# Designing a minibinder for a Streptomyces protein

The target is a tetracyclin repressor-like C-terminal domain-containing protein from Streptomyces.

Target sequence: MTDPRQGPLFKALIAAATGDAKTAAALHRFYDIRVREWAPCVRQAVERGEVPEGTDPHEVVRAVSAPLYYHLLISGGRLDEATATRAAEAAVTAARAGVYVTGTGGKPRSA

Starting binder: MKKSLLFKVLKLIVKSFIKQFKKFLKNIEKEYKKLKLKNDGDKDLDDDELFIKAAQKVLAEDILKPMKDKPDNVVEKLEKQ

Predicted starting complex, target first:
């Protein structure tokens, strides 16, 4: 998973999207489709009571994937097992705190 | 306890995005090399322009590929862990 060509290729792709509206639209659709495909898996975890009611599964998928692009585009960090674990742990922690509840932010029901 | 269903799902999502991203970039690089060979003697386009053409072609071809596993199957597999 540690191919040194990933960062430069991703930067070139983003540069292409910046300079071409059709490429930008296609990239946006590609990402949106991925989010929509994964959201049902997250929704099932929400339904099992792991996170507050009203948690938006699409926002959780976006949140868990965001550090990946930051590393590829800016920090140059490696995309390895530890990166995946940290991204998942961060998103779980935030979701449990209610960050991704739509509206005014949810809180767990009082005992 | 440390590995909730949500954690397992989200880690799989990140790993899936990384895998798909790597495959996508590999396809772009392959197409770029093909275009560069066709353009080697008479250079109307520089390397950046050739890369943009390669990216556009591969992006257009790969944009709608569906996920292999359906969500229900993925969750069932993760619950067994």
């Amino acid at each position: 998973m540690t191919d040194p060509r990933q960062g430069p290729l991703f930067k070139a792709l983003i540069a292409a999207a910046t300079g071409d509206a059709k490429t930008a639209a296609a990239l946006h659709r590609f990402y949106d489709i991925r989010v929509r495909e994964w959201a049902p898996c997250v929704r099932q975890a929400v339904e099992r009571g792991e996170v507050p009611e009203g948690t938006d599964p699409h926002e959780v998928v976006r949140a868990v994937s965001a550090p990946l692009y930051y590393h590829l585009l800016i920090s140059g960090g490696r995309l390895d097992e530890a990166t995946a674990t940290r991204a998942a742990e961060a998103a779980v922690t935030a979701a449990r705190a209610g960050v991704y509840v739509t509206g005014t932010g949810g809180k767990p029901r009082s005992a | 306890m440390k590995k909730s269903l949500l954690f397992k799902v989200l880690k799989l999502i990140v790993k899936s995005f990384i895998k798909q991203f790597k495959k996508f970039l590999k396809n772009i690089e392959k197409e770029y090399k093909k275009l560069k060979l066709k353009n080697d003697g008479d250079k109307d386009l520089d390397d950046d322009e050739l890369f943009i053409k390669a990216a556009q072609k591969v992006l257009a071809e790969d944009i709608l590929k569906p996920m292999k596993d359906k969500p229900d199957n993925v969750v069932e597999k993760l619950e067994k862990q």

All structures and binding outcomes here are computed, not measured.

## Phenylalanine 7 to isoleucine, leucine 10 to valine, methionine 67 to alanine, aspartate 72 to asparagine

The binder's Phe7 and Leu10 flank target Ala88, Met67 meets target Glu37 and Trp38, and Asp72 has no steady partner. Is this candidate predicted to bind more strongly than the start?

No, far more weakly, and it cannot be placed reliably. Shrinking several hydrophobic side chains together may cost too much, but no single substitution can be blamed.

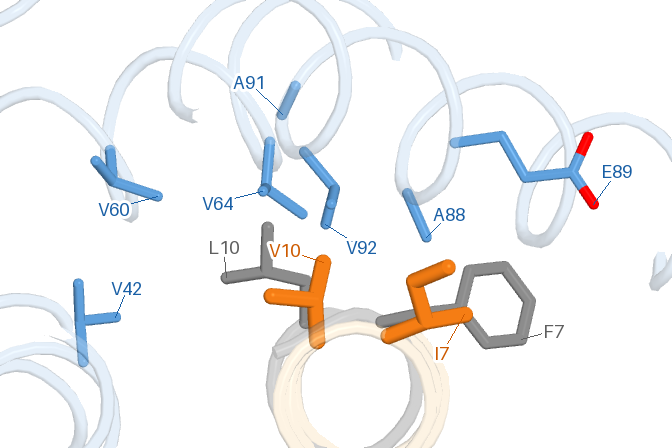
Leucine 10 to valine and phenylalanine 7 to isoleucine near target Val64, Ala88 and Val92, with old side chains gray, new ones orange and target residues blue. Each close-up shows one of several predicted models, with close polar atoms joined by dashes; only those that persist from model to model count as bonds in the text.

## Leucine 6 to isoleucine, proline 66 to serine, valine 75 to alanine, glutamate 79 to arginine

Leu6 touches target Ala45 and Val92, Pro66 grazes target Glu37, Val75 meets target Cys41, and Glu79 pairs with target Arg48. True or false: predicted affinity rises.

False; it stays level. Ile6 keeps its neighbors while Ala75 and Arg79 disengage. A new salt bridge from binder Asp62 to target Arg34 may compensate.

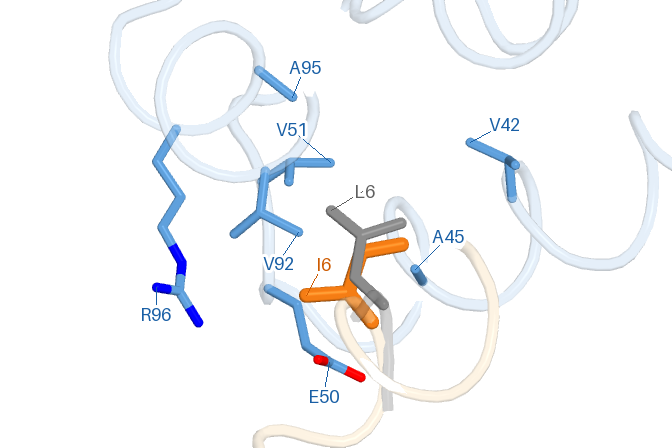
Leucine 6 to isoleucine near target Ala45, Glu50 and Val92.

## Leucine 10 to tyrosine, isoleucine 28 to methionine, glutamate 29 to aspartate, lysine 65 to tyrosine

Leu10 sits among target Val60, Val64 and Ala88, and Glu29 pairs with target Arg5; Ile28 and Lys65 are peripheral. Would ordering this give us a better binder?

No, the prediction is a far worse one, with no dependable placement. Tyrosine may be too bulky for the site at position 10.

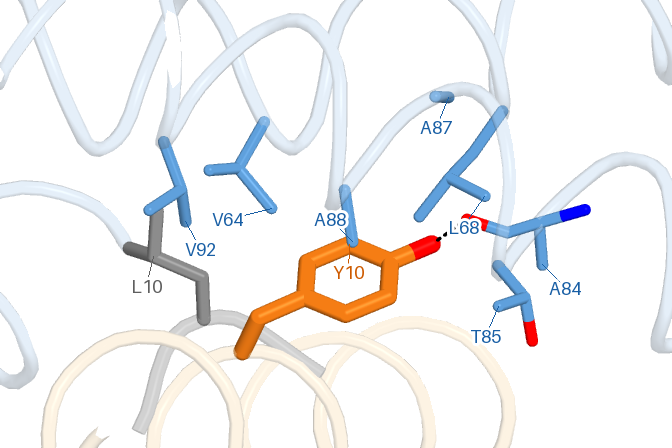
Leucine 10 to tyrosine near target Val64, Ala84 and Ala88.

## Lysine 2 to histidine, valine 14 to phenylalanine, serine 16 to glutamine, isoleucine 63 to alanine

Lys2 is free, while Val14 touches target Val64 and Ala84, Ser16 target Trp38, and Ile63 target Phe30. Suppose we swap these in: is that an upgrade?

Yes, a predicted upgrade, and all four enter the running best. Phe14 reaches further, to target Pro67, Leu68, Thr83 and Ala87. Filling this largely hydrophobic hollow plausibly helps, though the substitutions share the credit.

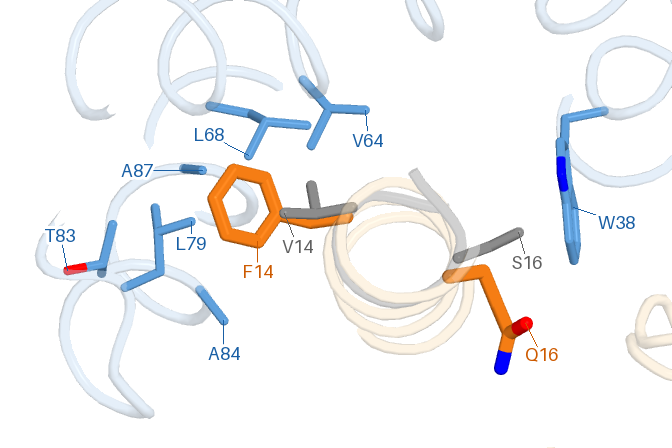
Valine 14 to phenylalanine and serine 16 to glutamine near target Trp38, Val64 and Leu68.

## Valine 9 to glutamate, leucine 25 to glutamate, leucine 59 to aspartate, methionine 67 to serine

Val9 touches target Cys41, Leu25 target Leu9 and Phe10, and Leu59 target Leu27 and Phe30. Met67 makes a backbone hydrogen bond to target Glu37. Is this an upgrade over the running best?

No, a computed downgrade. Glu9 and Asp59 form salt bridges with target Arg48 and Arg29, and Ser67 lets go. The bridges probably cannot repay placing charges against hydrophobic surfaces.

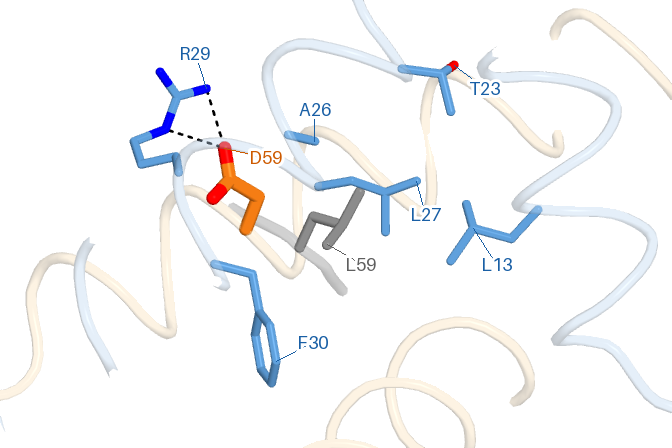
Leucine 59 to aspartate near target Leu27, Arg29 and Phe30.

## Isoleucine 18 to tyrosine, glutamate 29 to tyrosine, lysine 70 to asparagine

Ile18 touches target Leu68 and Leu79, Glu29 pairs with target Arg5, and Lys70 meets target Glu37 and Trp38. Is this a stronger binder?

No, it is predicted to bind about as well. Tyr18 keeps both leucines, but the Arg5 bridge and position 70's contacts disappear, suggesting that they are dispensable.

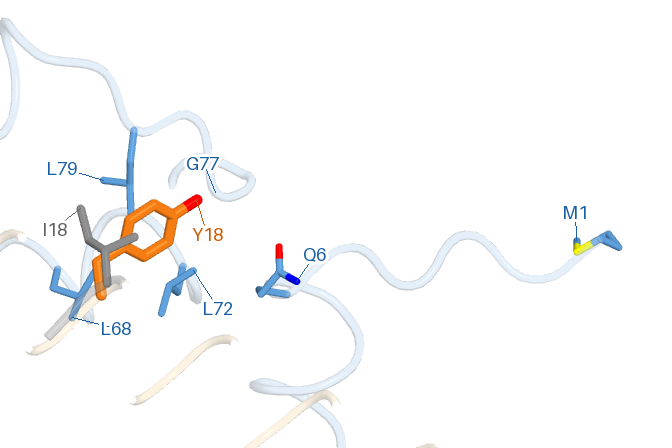
Isoleucine 18 to tyrosine near target Leu68 and Leu79.

## Phenylalanine 14 to tyrosine, phenylalanine 51 to tyrosine, isoleucine 52 to alanine

Phe14 fills its hollow, Phe51 touches target Ala12 and Leu13, and Ile52 target Ala16. True or false: affinity goes up.

False; modelled affinity holds steady. Tyr14 keeps most of its neighbors, Tyr51 hydrogen-bonds to the backbone of target Leu9, and Ala52 recedes. Both ring sites seem to tolerate a hydroxyl.

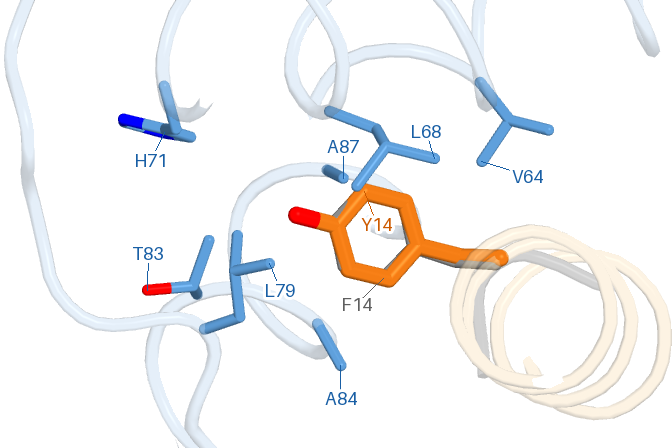
Phenylalanine 14 to tyrosine near target Val64, Leu68 and Ala84.

## Valine 9 to isoleucine, methionine 67 to asparagine, lysine 70 to phenylalanine

Val9 touches target Cys41 and Val42; Met67 and Lys70 hydrogen-bond to target Glu37. Would this be a better binder to order?

No, an equivalent one by prediction. Ile9 retains Cys41, and Phe70 lies against target Glu37 and Trp38. The loop's hydrogen bonds vanish, apparently at little cost.

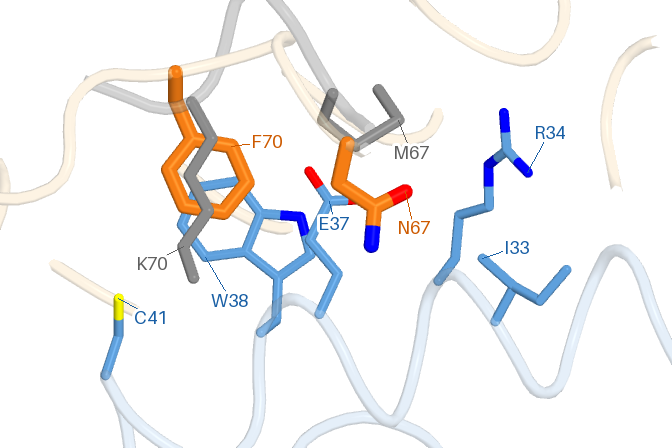
Lysine 70 to phenylalanine and methionine 67 to asparagine near target Glu37 and Trp38.

## Phenylalanine 14 to leucine, isoleucine 18 to serine, lysine 70 to glutamine

Phe14 and Ile18 share target Leu68, and Lys70 rests on target Trp38. If we make these swaps, does binding improve?

No, the computed result is a wash. Leu14 touches only target Leu79 and Ala84, while Ser18 keeps Leu68. The thinner contacts do not explain the tie, but a ring at 14 seems optional.

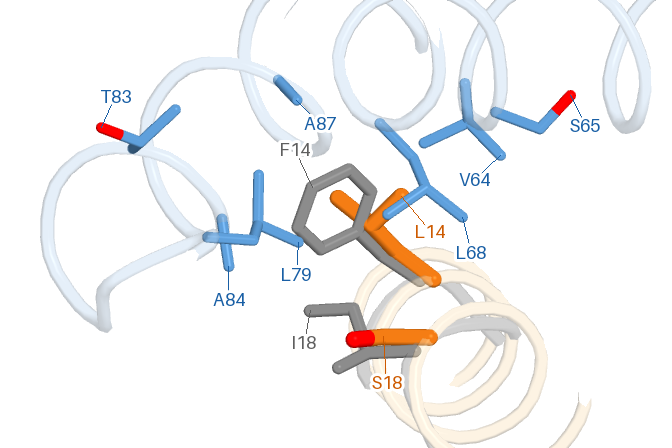
Phenylalanine 14 to leucine and isoleucine 18 to serine near target Leu68, Leu79 and Ala84.

## Glutamate 29 to leucine, methionine 67 to asparagine, lysine 70 to leucine

Glu29 pairs with target Arg5, while Met67 and Lys70 engage target Glu37. Does this beat the running best?

No, it is a predicted sideways move. Leu70 keeps target Trp38, while Leu29 and Asn67 only brush the surface. Again these polar links appear expendable.

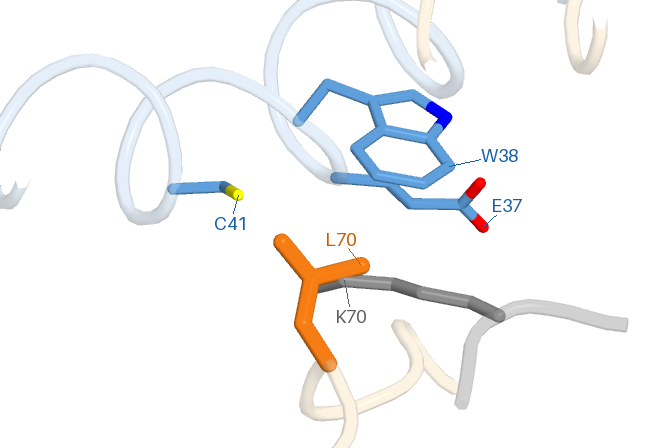
Lysine 70 to leucine near target Glu37 and Trp38, with the old binder overlaid on the new pose.

## Leucine 6 to phenylalanine, methionine 67 to asparagine, asparagine 73 to arginine

Leu6 touches target Ala45 and Val92, Met67 bonds to target Glu37, and Asn73 is free. Is this candidate stronger?

No, its expected binding is about the same. Phe6 adds target Val51 and Ala95, but binder Val9 and Leu10 lose contacts, perhaps offsetting the gain.

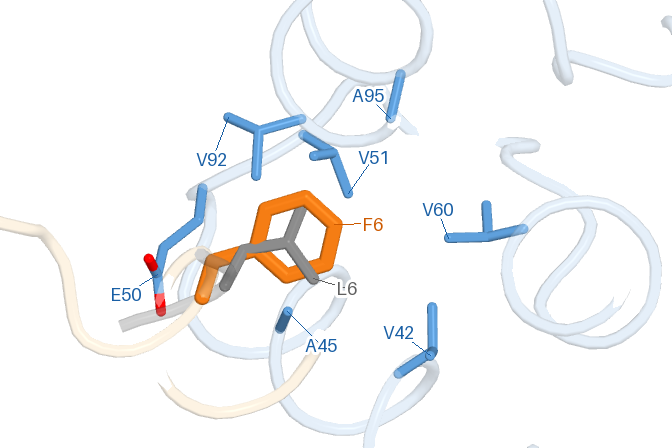
Leucine 6 to phenylalanine near target Val51, Val92 and Ala95.

## Leucine 10 to alanine, phenylalanine 17 to methionine, lysine 22 to isoleucine

Leu10 reaches target Val60 and Val64, Phe17 lies by target Tyr31 and Trp38, and Lys22 touches target Gln6. True or false: these substitutions boost affinity.

False; predicted affinity is level. Ala10 touches only target Ala88, Met17 keeps both aromatic neighbors, and Ile22 keeps Gln6. Since alanine is tolerated, lost bulk at 10 alone is unlikely to explain the earlier valine candidate.

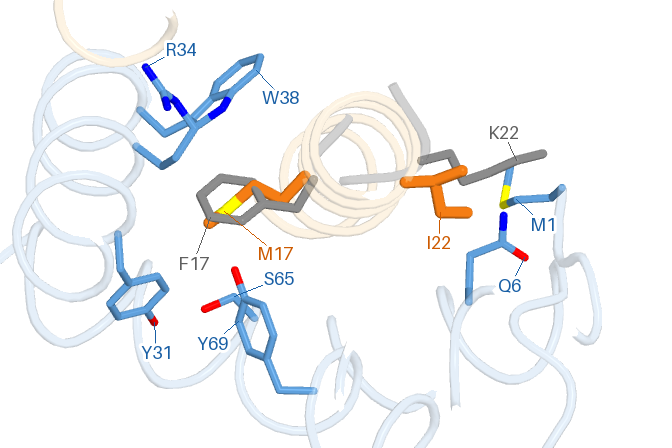
Phenylalanine 17 to methionine and lysine 22 to isoleucine near target Gln6, Tyr31 and Trp38.

## Leucine 10 to alanine, glutamine 20 to aspartate, phenylalanine 21 to threonine

Leu10 occupies the site beside target Val64, Gln20 has no steady partner, and Phe21 touches target Phe10 and Leu72. Would ordering this get us a better binder?

Yes, a better one by prediction, and it becomes the running best. Ala10 touches target Val64 and Ala88, Thr21 meets target Met1, and Asp20 forms a salt bridge with target Arg34. That charge pairing may help, though no candidate isolates it.

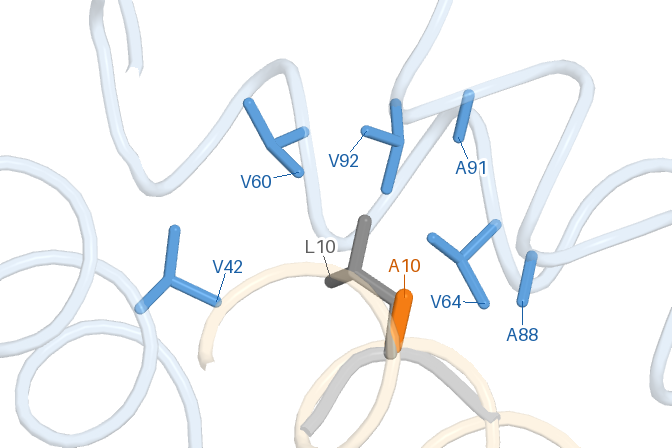
Leucine 10 to alanine near target Val60, Val64 and Ala88.

## Aspartate 62 to methionine, aspartate 72 to tyrosine, glutamate 79 to tyrosine

Asp62 touches target Phe30, Asp72 hydrogen-bonds to target Gln44, and Glu79 pairs with target Arg48. Suppose all three acids go: is that an upgrade?

No, the model suggests a wash. Met62 keeps Phe30, Tyr72 meets target Pro40, and Tyr79 lies along target Gln44, Ala45 and Arg48. New packing seems to balance lost polar links.

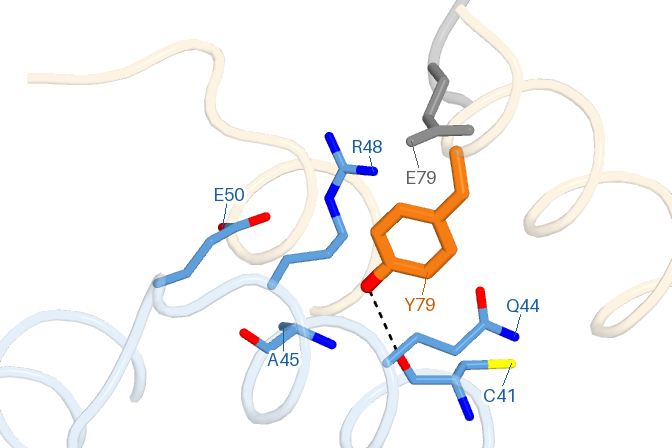
Glutamate 79 to tyrosine near target Gln44, Ala45 and Arg48, with the old binder overlaid on the new pose.

## Leucine 5 to isoleucine, phenylalanine 14 to asparagine, glutamate 79 to glutamine

Leu5 touches target Ala45 and bonds through its backbone to target Glu50, Phe14 fills the hollow, and Glu79 pairs with target Arg48. Is this a step up from the running best?

No, a predicted step down. Ile5 loses both those partners, and the Arg48 bridge breaks. Asn14 makes hydrogen bonds, including one to target Ser65, but a small polar group probably suits the hollow poorly.

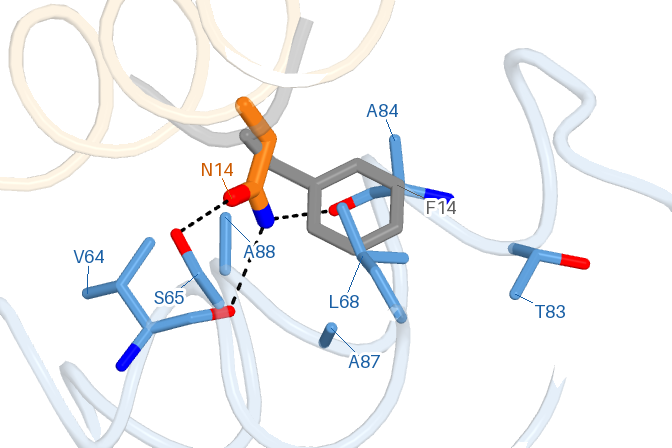
Phenylalanine 14 to asparagine near target Val64, Ser65 and Ala84.

## Leucine 12 to alanine, alanine 55 to serine, valine 74 to isoleucine

Leu12 touches target Trp38, Ala55 grazes target Leu13 and Thr23, and Val74 meets target Cys41. Is this a stronger binder?

Yes, it is predicted to be stronger and becomes the running best. Ile74 now reaches Trp38, which Ala12 still touches; Ser55 changes little. Trimming one side chain while extending another may improve the fit around the tryptophan.

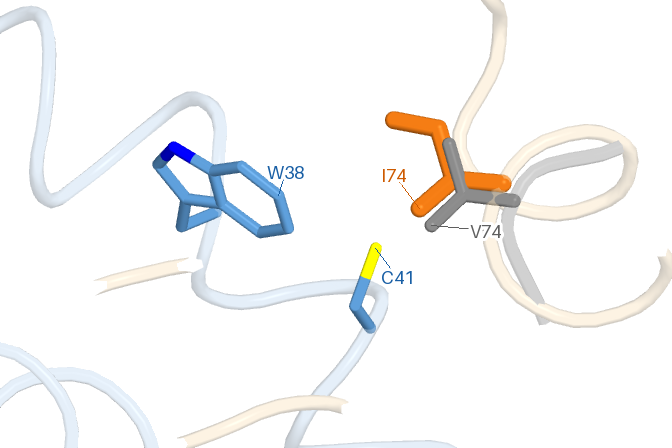
Valine 74 to isoleucine near target Trp38 and Cys41.

## Lysine 22 to isoleucine, leucine 25 to valine, valine 75 to asparagine

Lys22 touches target Met1 and Gln6, Leu25 target Leu9 and Phe10, and Val75 target Cys41 and Gln44. True or false: affinity climbs.

False; computed affinity falls. Ile22 loses Met1, Val25 keeps its neighbors, and Asn75 hydrogen-bonds to Gln44. Ile22 was tolerated earlier, so suspicion falls on a shorter Val25 or a polar Asn75, though the contacts do not settle it.

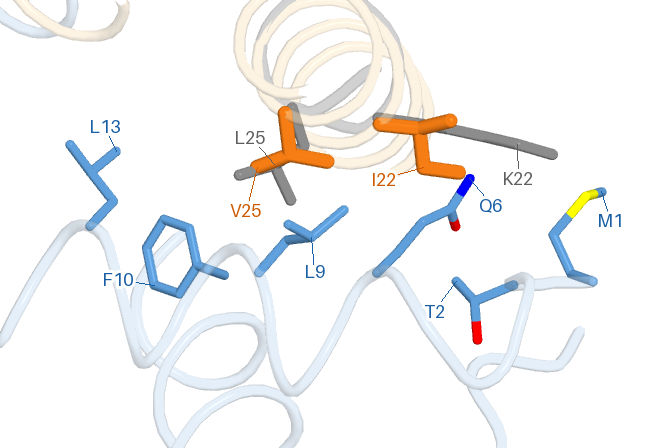
Leucine 25 to valine and lysine 22 to isoleucine near target Gln6, Leu9 and Phe10.

## Valine 9 to leucine, proline 71 to glutamine, valine 75 to histidine

Val9 and Val75 touch target Cys41, and Pro71 meets target Pro40. Would we get a better binder by ordering this?

No, a far worse one is predicted, and its position is uncertain. Enlarging all three side chains may crowd the surface around Cys41.

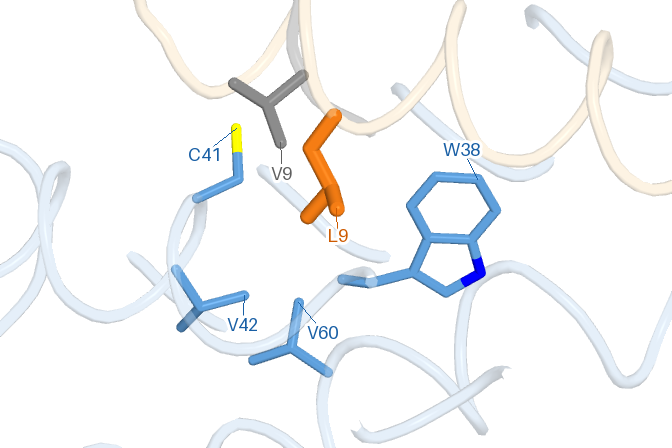
Valine 9 to leucine near target Trp38, Cys41 and Val42.

## What this target wants from a binder

The overall best is the candidate that introduced Ala12, Ser55 and Ile74. It has a confidently modelled interface and is predicted to bind far better than the start.

Final binder: MHKSLLFKVAKAIFKQFIKDTKKFLKNIEKEYKKLKLKNDGDKDLDDDELFIKASQKVLAEDALKPMKDKPDNIVEKLEKQ

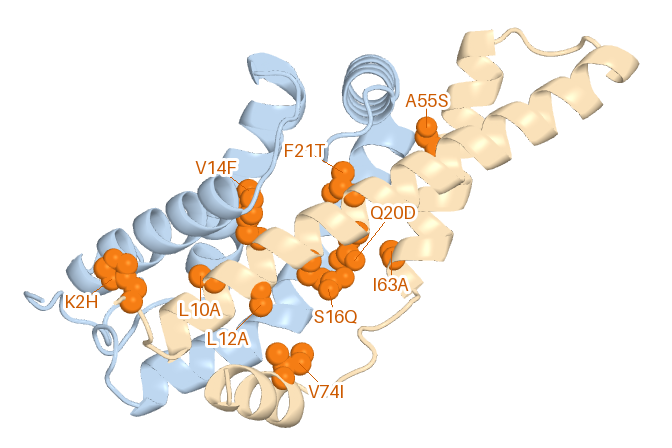
The final complex, with the target pale blue, the binder pale orange and side chains that differ from the start as orange spheres.

The predictions favor a largely hydrophobic face on the binder's first helix. Leu5, Leu6 and Phe7 cover target Ala45, Val92 and Ala88, while Ile13 and Phe17 meet target Trp38. Position 14 suits a large, mostly nonpolar side chain: phenylalanine, tyrosine or leucine. Alanine suffices at 10 and 12.

Further along, the predictions favor leucine at 25 and 59, against target Phe10 and Phe30, and compact hydrophobic residues at 9, 74 and 75 around target Cys41. Binder Asp20 complements target Arg34, and binder Lys11 and Lys15 complement target Glu81. Positions 18, 29, 70 and 79 accept varied chemistry.

The patterns to avoid, all inferred from combined substitutions, are charges on hydrophobic patches, tyrosine at 10, a small polar residue at 14 and extra bulk at several positions around target Cys41 at once.